Side chains at the interface of a minibinder and an ArsR-type protein

The target was an HTH arsR-type domain-containing protein from Bacillota, and the sequence used may represent just one domain of it. Its site was mostly helical, combining an arginine-rich patch from early in the chain with a surface of leucines and aromatic residues. The binder was a 65-residue minibinder that met this site with two helices. All structures and binding effects described here were computed; none was measured.

Target sequence: MNESFKALADPTRRQILRLLREKDRTAGEIADYFNMSKPSISHHLNALKHAGLVQDERQGQFILYSLDTTVLEEVLGWFLEFTGTGKERETHGRTESKPKPVKDTHKEVD

Starting binder sequence: SDSEKIDAKMDAFFEATGPFFKRIEELKRNGGSEEEIMAVMNEMRDFLKENPDDLKEFKELIKQQ

Folding the sequences together gives this model.
Amino acid sequence: MNESFKALADPTRRQILRLLREKDRTAGEIADYFNMSKPSISHHLNALKHAGLVQDERQGQFILYSLDTTVLEEVLGWFLEFTGTGKERETHGRTESKPKPVKDTHKEVD
Amino acid sequence: SDSEKIDAKMDAFFEATGPFFKRIEELKRNGGSEEEIMAVMNEMRDFLKENPDDLKEFKELIKQQ
């Protein structure tokens, strides 16, 4: 159940992401680019938001959509692991905690 | 530009991988077996292994946005 890939498999949704890479936009502005109804564009935006690929933010009376590249980075990282070619030890920042020992938060009772 | 490179890589990557995920979704919807789904996953893995540096480069471009 990979909602991110389901969302990204659609070429229209990929083109929406390209527009959002340029600047944040309202659903109406996006609809103007696609010769599509606003409800159809809103459906695509909801799918992208559900997948975490876009965020919406209220700006006064408008809702602006913006790109969230963090999810895309995570998707590509998953593919590197999936192929087994990019699994390298990552440098950590300040605190190191590798490997983590077993914690007492083990909640399995039955 | 870097923005144009990212756009091109995104389209190429997801146009290539998108059909695999659509096949997986269709299998799930039609009651396909786990073995059938895994076979599609293995096809995709083999495809991606043909160009491993391309995937790393794409990820780095995204990070630098």
């Amino acid at each position: 159940m990979n909602e991110s890939f389901k969302a990204l498999a659609d070429p229209t949704r990929r083109q929406i992401l390209r527009l959002l890479r340029e600047k944040d936009r309202t659903a109406g502005e996006i609809a103007d680019y696609f010769n599509m109804s606003k409800p159809s564009i809103s459906h695509h935006l909801n799918a992208l938001k559900h997948a975490g690929l876009v965020q919406d933010e209220r700006q006064g009376q408008f809702i602006l959509y913006s790109l969230d590249t963090t999810v895309l980075e995570e998707v590509l990282g998953w593919f590197l692991e999936f192929t087994g070619t990019g699994k390298e030890r990552e440098t950590h920042g300040r605190t190191e905690s590798k490997p983590k020992p077993v914690k007492d938060t083990h909640k399995e009772v039955d | 530009s870097d923005s144009e490179k990212i756009d091109a890589k995104m389209d190429a990557f997801f146009e290539a991988t998108g059909p695999f995920f659509k096949r997986i979704e269709e299998l799930k919807r039609n009651g396909g077996s786990e073995e059938e789904i895994m076979a599609v996953m293995n096809e995709m893995r083999d495809f991606l292994k043909e160009n491993p540096d391309d995937l790393k480069e794409f990820k780095e471009l995204i990070k630098q946005q």

In the starting model, binder helix 1 set D7, D11 and E15 against the patch formed by target R14, R18 and R21, while its phenylalanines reached target F5, L8 and F79. Binder helix 2 ran along the target from L72 to T85. Each mutant carried one or more swaps in the binder and was compared with the baseline, meaning the best design up to that point.

With M41R, binding to the target held about steady, per the model. The helix 2 methionine had rested on target W78 and F82, whereas arginine kept only F82. Its long hydrocarbon stem may have been an adequate substitute for methionine. The swap was not kept.

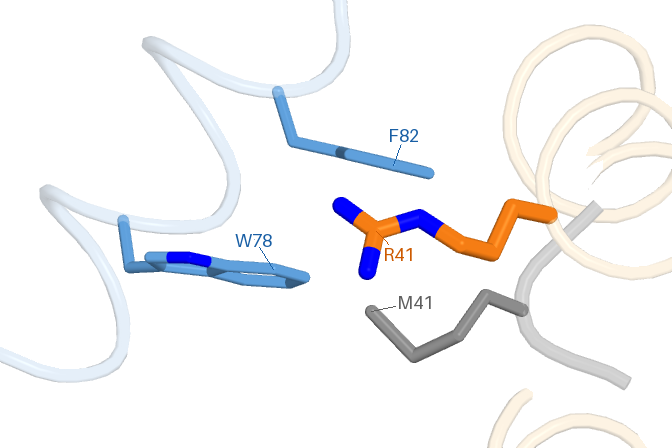
Binder swap M41R beside target W78 and F82, with the old side chain in gray, the new one in orange and target residues in blue. Only one of the repeated predictions is pictured each time, with dashes for its possible hydrogen bonds; some don't hold up in repeat predictions, and the text doesn't count them.

I62V was predicted to be favorable for binding. Isoleucine, near the end of helix 2, had touched target L72 and L76; valine met T69, L72 and E73. Elsewhere, binder E25 gained contact with target K6. Trimming one carbon from a branched side chain may have let the helices settle differently. This mutant became the baseline.

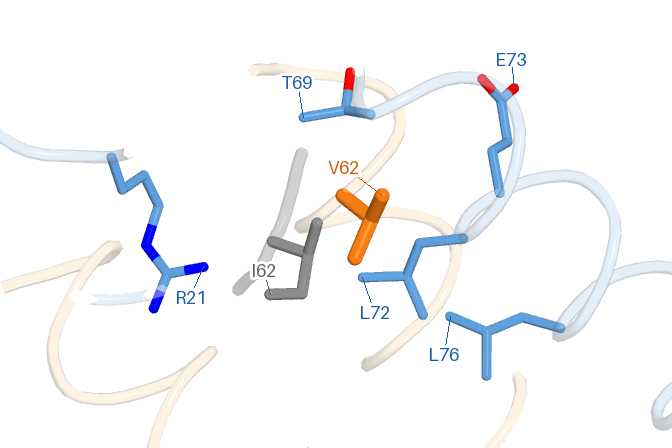
I62V with target R21, T69, L72, E73 and L76.

Predicted affinity after P52L improved. In the baseline, this helix 2 proline had no consistent partner, and leucine only grazed target L80 and T83. Elsewhere, binder D7 gained a salt bridge to target R18, and binder M10 and F13 reached target L72 and L76, respectively. Proline constrains the backbone and lacks an amide hydrogen, so the benefit may have come through helix geometry. P52L joined I62V in the baseline.

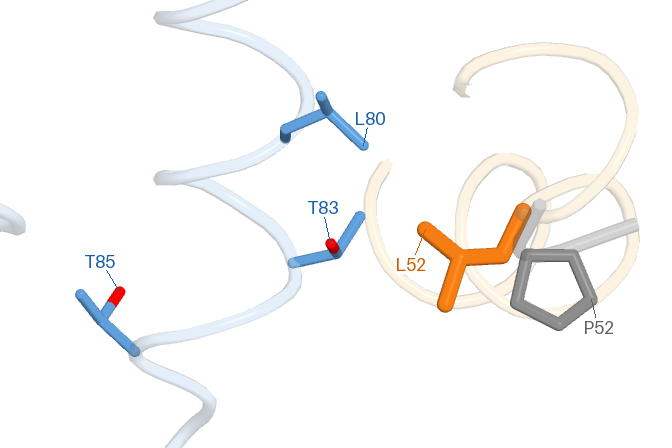
P52L near target L80, T83 and T85.

T17M left the modelled complex about as stable as before. Threonine on helix 1 had only brushed target F5, while the longer methionine lay against F5 and F79. Other contacts were traded: binder F14 gained target F79, for example, but binder I6 lost target R21 and binder M10 lost target R14 and L72. Gains and losses may have cancelled, and the baseline stood.

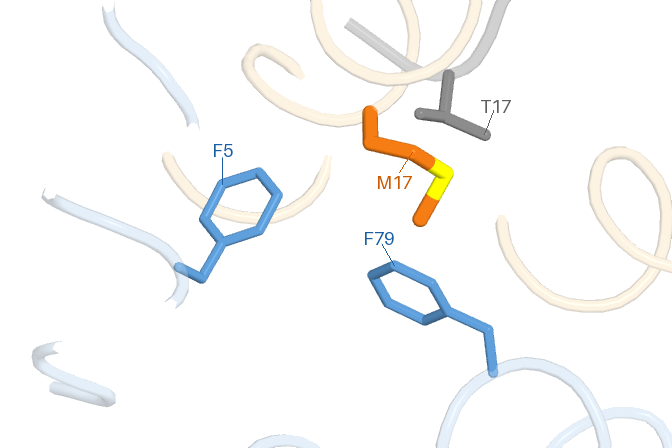
T17M beside target F5 and F79.

In predicted binding, the mutant combining F13S, F14M and E15H was severely impaired. On helix 1, F13 had covered target L76 and F79, F14 had nestled among target F5, L8, R14, L72 and V75, and E15 had formed a salt bridge with target R14. The mutant could not be placed reliably on the target. Losing aromatic bulk and a negative charge together was a plausible cause, but no single swap could be blamed. None was kept.

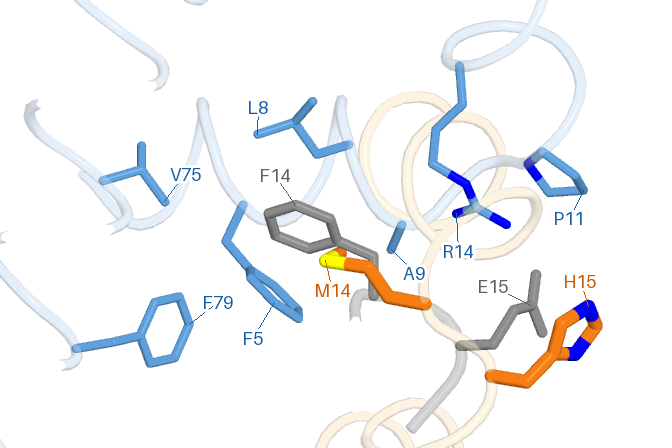
F14M and E15H, laid onto the earlier design's pose, with target F5, L8, A9, P11, R14, V75 and F79.

When R45F was tried, modelled binding dropped sharply. The helix 2 arginine had both leaned on target F82 and hydrogen-bonded to its backbone. Phenylalanine has no side-chain donor for such a bond, which may have contributed, although the mutant gave no trustworthy arrangement to inspect. The baseline retained arginine.

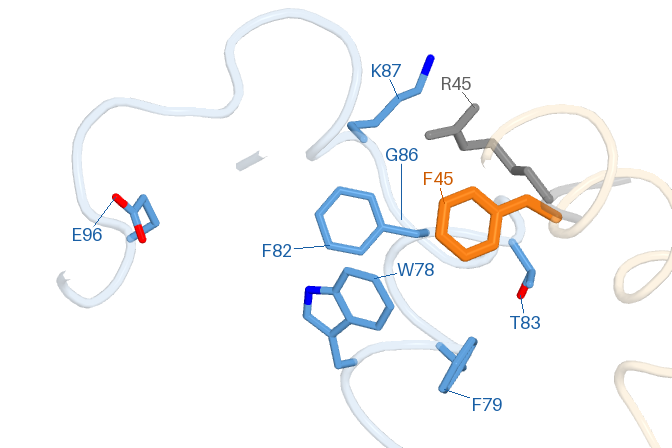
R45F with nearby target residues including W78, F79, F82 and T83.

Together, D7Q, K49R and K59Y were computed to be favorable. On helix 1, Q7 exchanged aspartate's salt bridges to target R18 and R21 for hydrogen bonds to R21 and the R14 backbone, while staying against R18. On helix 2, R49 preserved lysine's contact with target T83 and added a hydrogen bond to its backbone. Binder Y59 lay across target E73, L76, G77 and L80 as lysine had, without the salt bridge to E73.

A glycine leaves room on a helix surface, so the area around target G77 may have suited a flat ring. Elsewhere, binder L52 settled against target T83, and binder D11 lost its salt bridge to target R18. The credit could not be divided among the swaps, and all three entered the baseline.

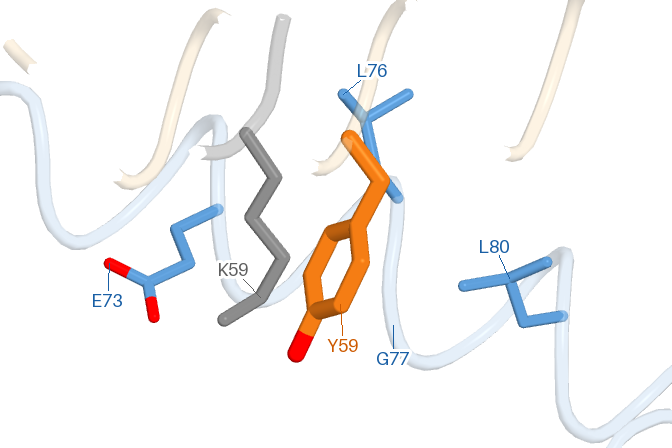
K59Y with target E73, L76, G77 and L80.

Predicted affinity after F58M was greatly reduced. The helix 2 phenylalanine had pressed against target L76, which methionine scarcely reached. New contacts formed with target W78 and F79, but binder Q7 lost its bond to the target R14 backbone, and binder L52 and Q65 lost target T83 and T69, respectively. A flexible chain apparently could not replace the ring, and the swap was dropped.

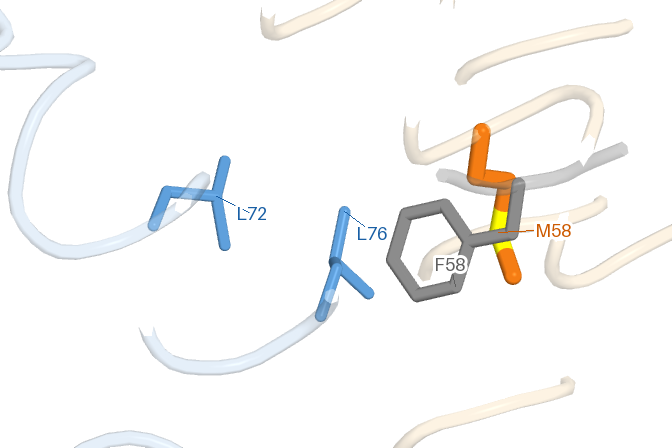
F58M beside target L72 and L76.

M10D strongly destabilized the predicted complex. Methionine on helix 1 had lain against target R14 and L72; with aspartate, the binder's placement became uncertain. An acid might seem a natural partner for arginine, but arginine also has a hydrocarbon stem, and this position probably called for nonpolar contact with that stem and the leucine. The baseline was unchanged.

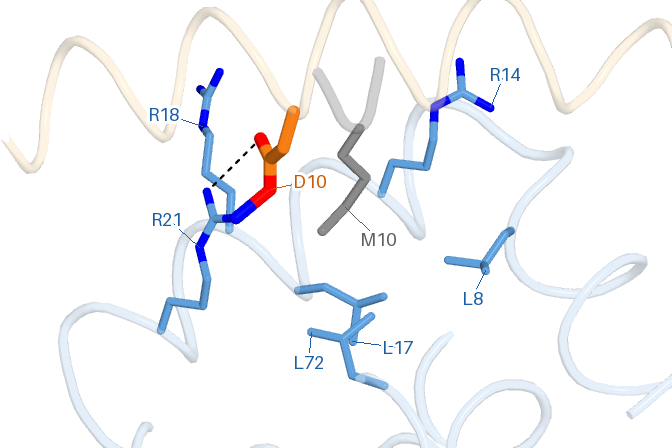
M10D among target L8, R14, L17, R18, R21 and L72.

As for binding, the M10Q mutant was predicted to be heavily impaired. Glutamine gave up methionine's contacts with target R14 and L72 and merely skimmed R21, while binder Q7 lost its bond to the target backbone. Because glutamine is neutral and near methionine in length, the two swaps at this position suggested that polarity, even without charge, was the difficulty. Methionine stayed.

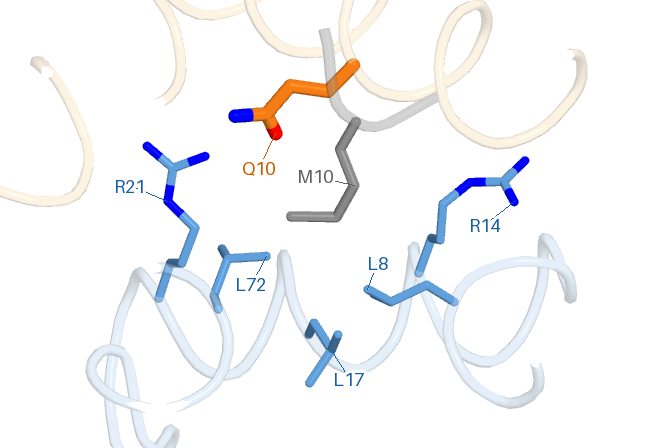
M10Q among target L8, R14, L17, R21 and L72.

With D11G, binding fell steeply, per the model. The helix 1 aspartate had formed a salt bridge with target R14, and no dependable complex emerged for the mutant. Glycine both removes the charge and tends to loosen a helix, so either effect could have been responsible. The swap was discarded.

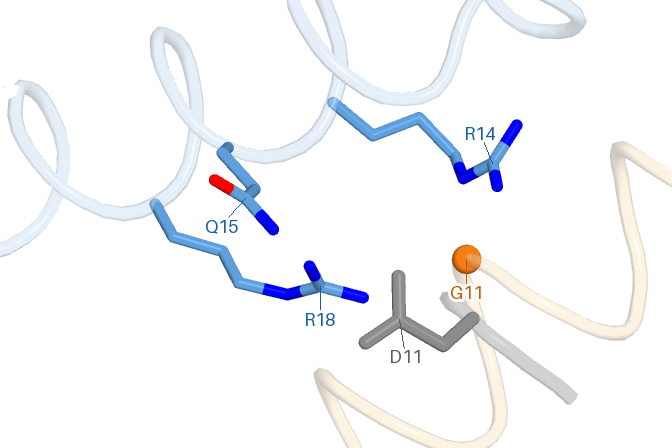
D11G near target R14, Q15 and R18.

The combination of E15D, E25D and L61F had essentially no predicted effect. On helix 1, the shorter acids preserved their salt bridges, D15 to target R14 and D25 to target K6, but lost the accompanying packing and the hydrogen bond to target N2. On helix 2, F61 made glancing contact with target R21, where leucine had lacked a regular partner. Retaining the charges may have sufficed, perhaps helped by new contacts elsewhere with target W78 and F79. The baseline stood.

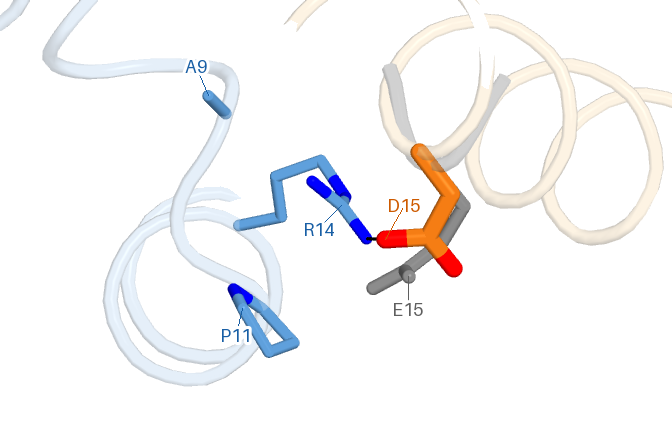
E15D with target A9, P11 and R14.

Computed affinity after F14V was reduced. The helix 1 ring had spanned target L8, R14, L72 and V75, whereas valine reached only L8 and R14. Neighbouring binder E15 also lost its packing and salt bridge with target R14. Valine is hydrophobic but was probably too short to fill this space, and it was not adopted.

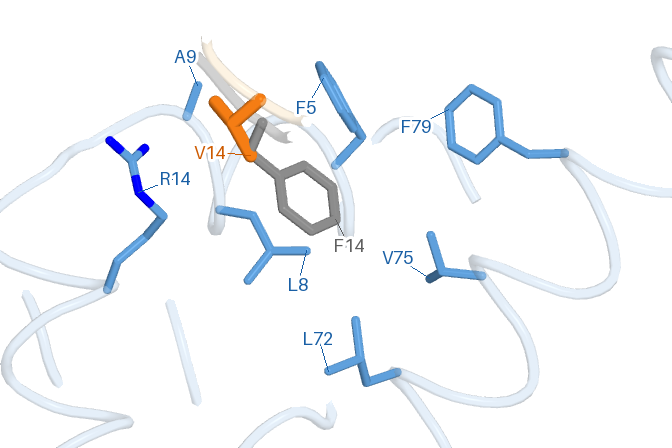
F14V among target F5, L8, A9, R14, L72, V75 and F79.

K28E left the predicted stability of the complex about the same. The helix 1 lysine had no lasting target contact, and glutamate only brushed target M1. This position seemed too peripheral for a charge reversal to matter, and the baseline kept lysine.

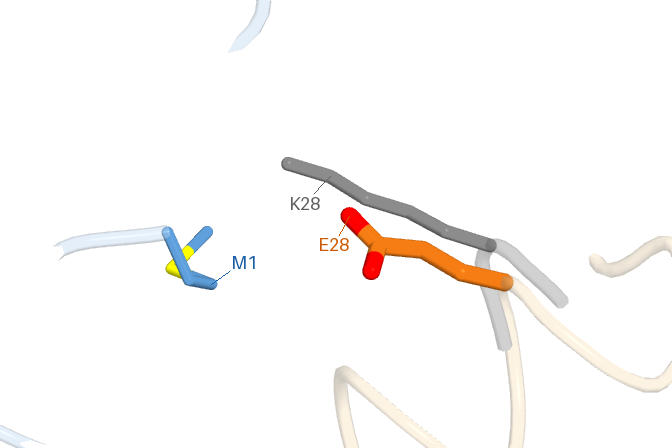
K28E near target M1.

In modelled binding, the F58I mutant was badly impaired. Isoleucine still met target L76 from helix 2, as phenylalanine had, so the local contact did not explain the result. As with F58M, binder Q7 lost the target R14 backbone and binder Q65 lost target T69, despite gains around target W78 and F79. The ring may therefore have helped set how the whole binder sat. Phenylalanine remained.

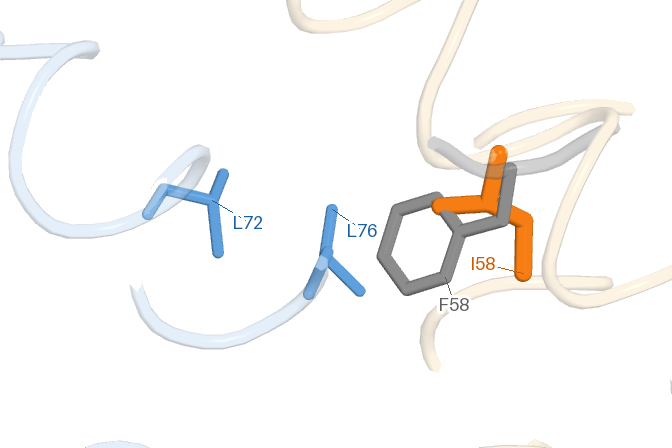
F58I beside target L72 and L76.

When R45A was tried, predicted binding dropped a long way. Alanine still touched target F82 but could not make arginine's hydrogen bond to its backbone. Both a large and a small nonpolar residue had now fared poorly at this helix 2 position, pointing to the bond, or arginine's charge, as the likely missing feature. The swap was rejected.

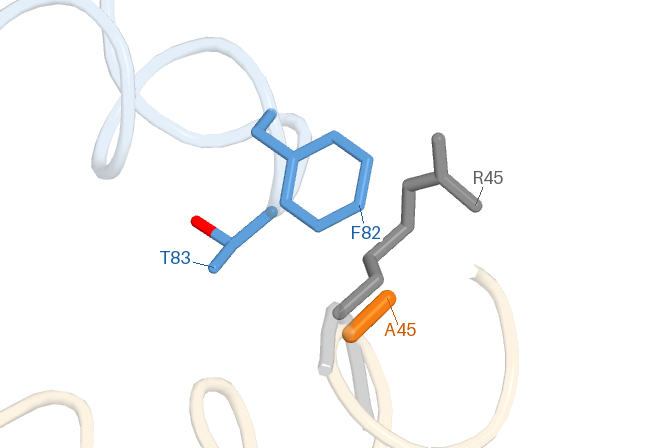
R45A beside target F82 and T83.

Taken together, Q7D, P19G and K28E, all on helix 1, had no clear effect on computed binding. D7 stayed against target R18 and replaced glutamine's hydrogen bonds with a salt bridge to target R21. Binder positions 19 and 28 had no persistent target contact before or after. The binder shifted, and among other changes its D11 regained a salt bridge to target R18 while its L52 left target T83. Position 7 appeared to accept either residue, at least in this company. The baseline stood.

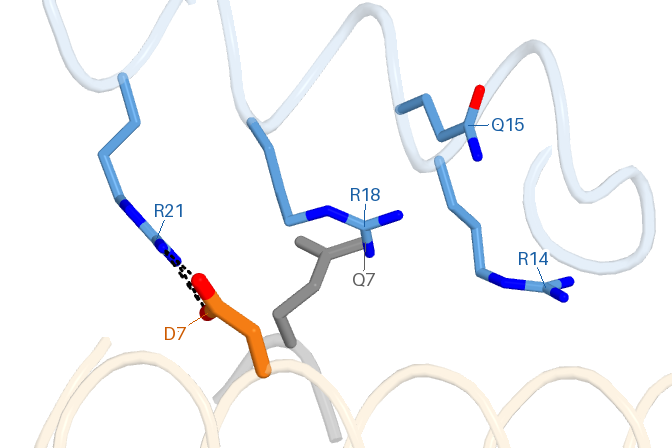
Q7D with target R14, Q15, R18 and R21.

Expected affinity after Y59F was much lower. The helix 2 tyrosine had covered target E73, L76, G77 and L80, and the mutant had no convincing position on the target. Only a hydroxyl group was removed, which suggested that it mattered, but it had shown no hydrogen bond to the target, so the contacts left the loss unexplained. Tyrosine was retained.

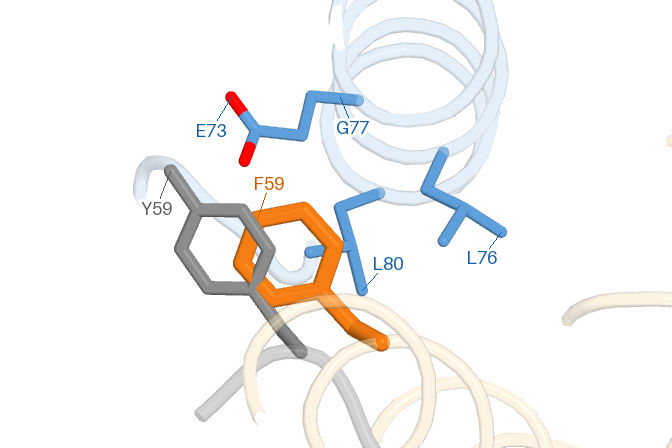
Y59F with target E73, L76, G77 and L80.

E25D alone left the modelled complex about equally stable. Glutamate on helix 1 had hydrogen-bonded to target N2 and made packing and salt-bridge contacts with target K6; aspartate held none of these consistently. Polar contacts at an interface's rim compete with water, which may explain why they counted for little. The swap was not carried forward.

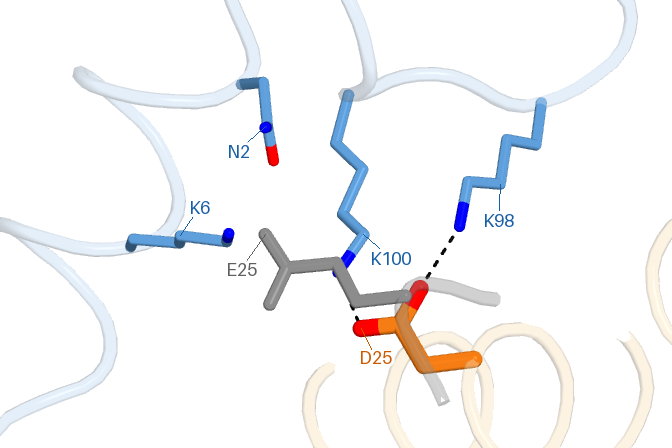
E25D near target N2, K6, K98 and K100.

The best design overall carried D7Q, K49R, P52L, K59Y and I62V. Its predicted binding was far better than that of the starting design, and its interface was modelled with confidence.

Final binder sequence: SDSEKIQAKMDAFFEATGPFFKRIEELKRNGGSEEEIMAVMNEMRDFLRENLDDLKEFYELVKQQ

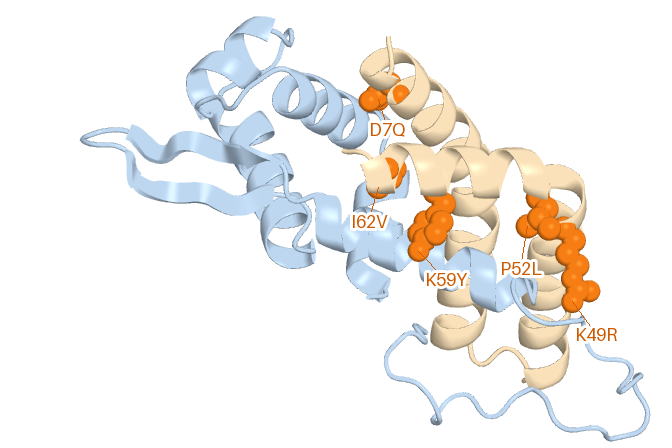
The whole final complex, with the target in pale blue, the binder in pale orange and the side chains that differ from the start as orange spheres.

On binder helix 1, the predictions favored a nonpolar centre with polar partners for the target's arginines alongside it. That meant methionine at position 10 against target R14 and L72, a large ring at 14 reaching from target L8 to V75, and aspartate at 11 paired with target R14. Binder F13 and F21 covered target F79, and an acid at 15 also met target R14, though none was tested alone. Glutamine or aspartate appeared acceptable at 7.

On binder helix 2, they favored arginine at 45 for the backbone of target F82, phenylalanine at 58 against target L76, and tyrosine at 59 over target G77 and its neighbours. Leucine was preferred to proline at 52, and valine to isoleucine at 62. Arginine at 49 reached the backbone of target T83, although its separate contribution was unknown.

The binder changes to avoid, by these predictions, were polar residues at 10, glycine at 11, a small side chain at 14, nonpolar replacements at 45, and loss of the ring at 58 or the hydroxyl at 59. The swaps tried at 17, 25, 28 and 41 made little difference. Where this target was selective, even a chemically similar side chain could cost a great deal of predicted binding.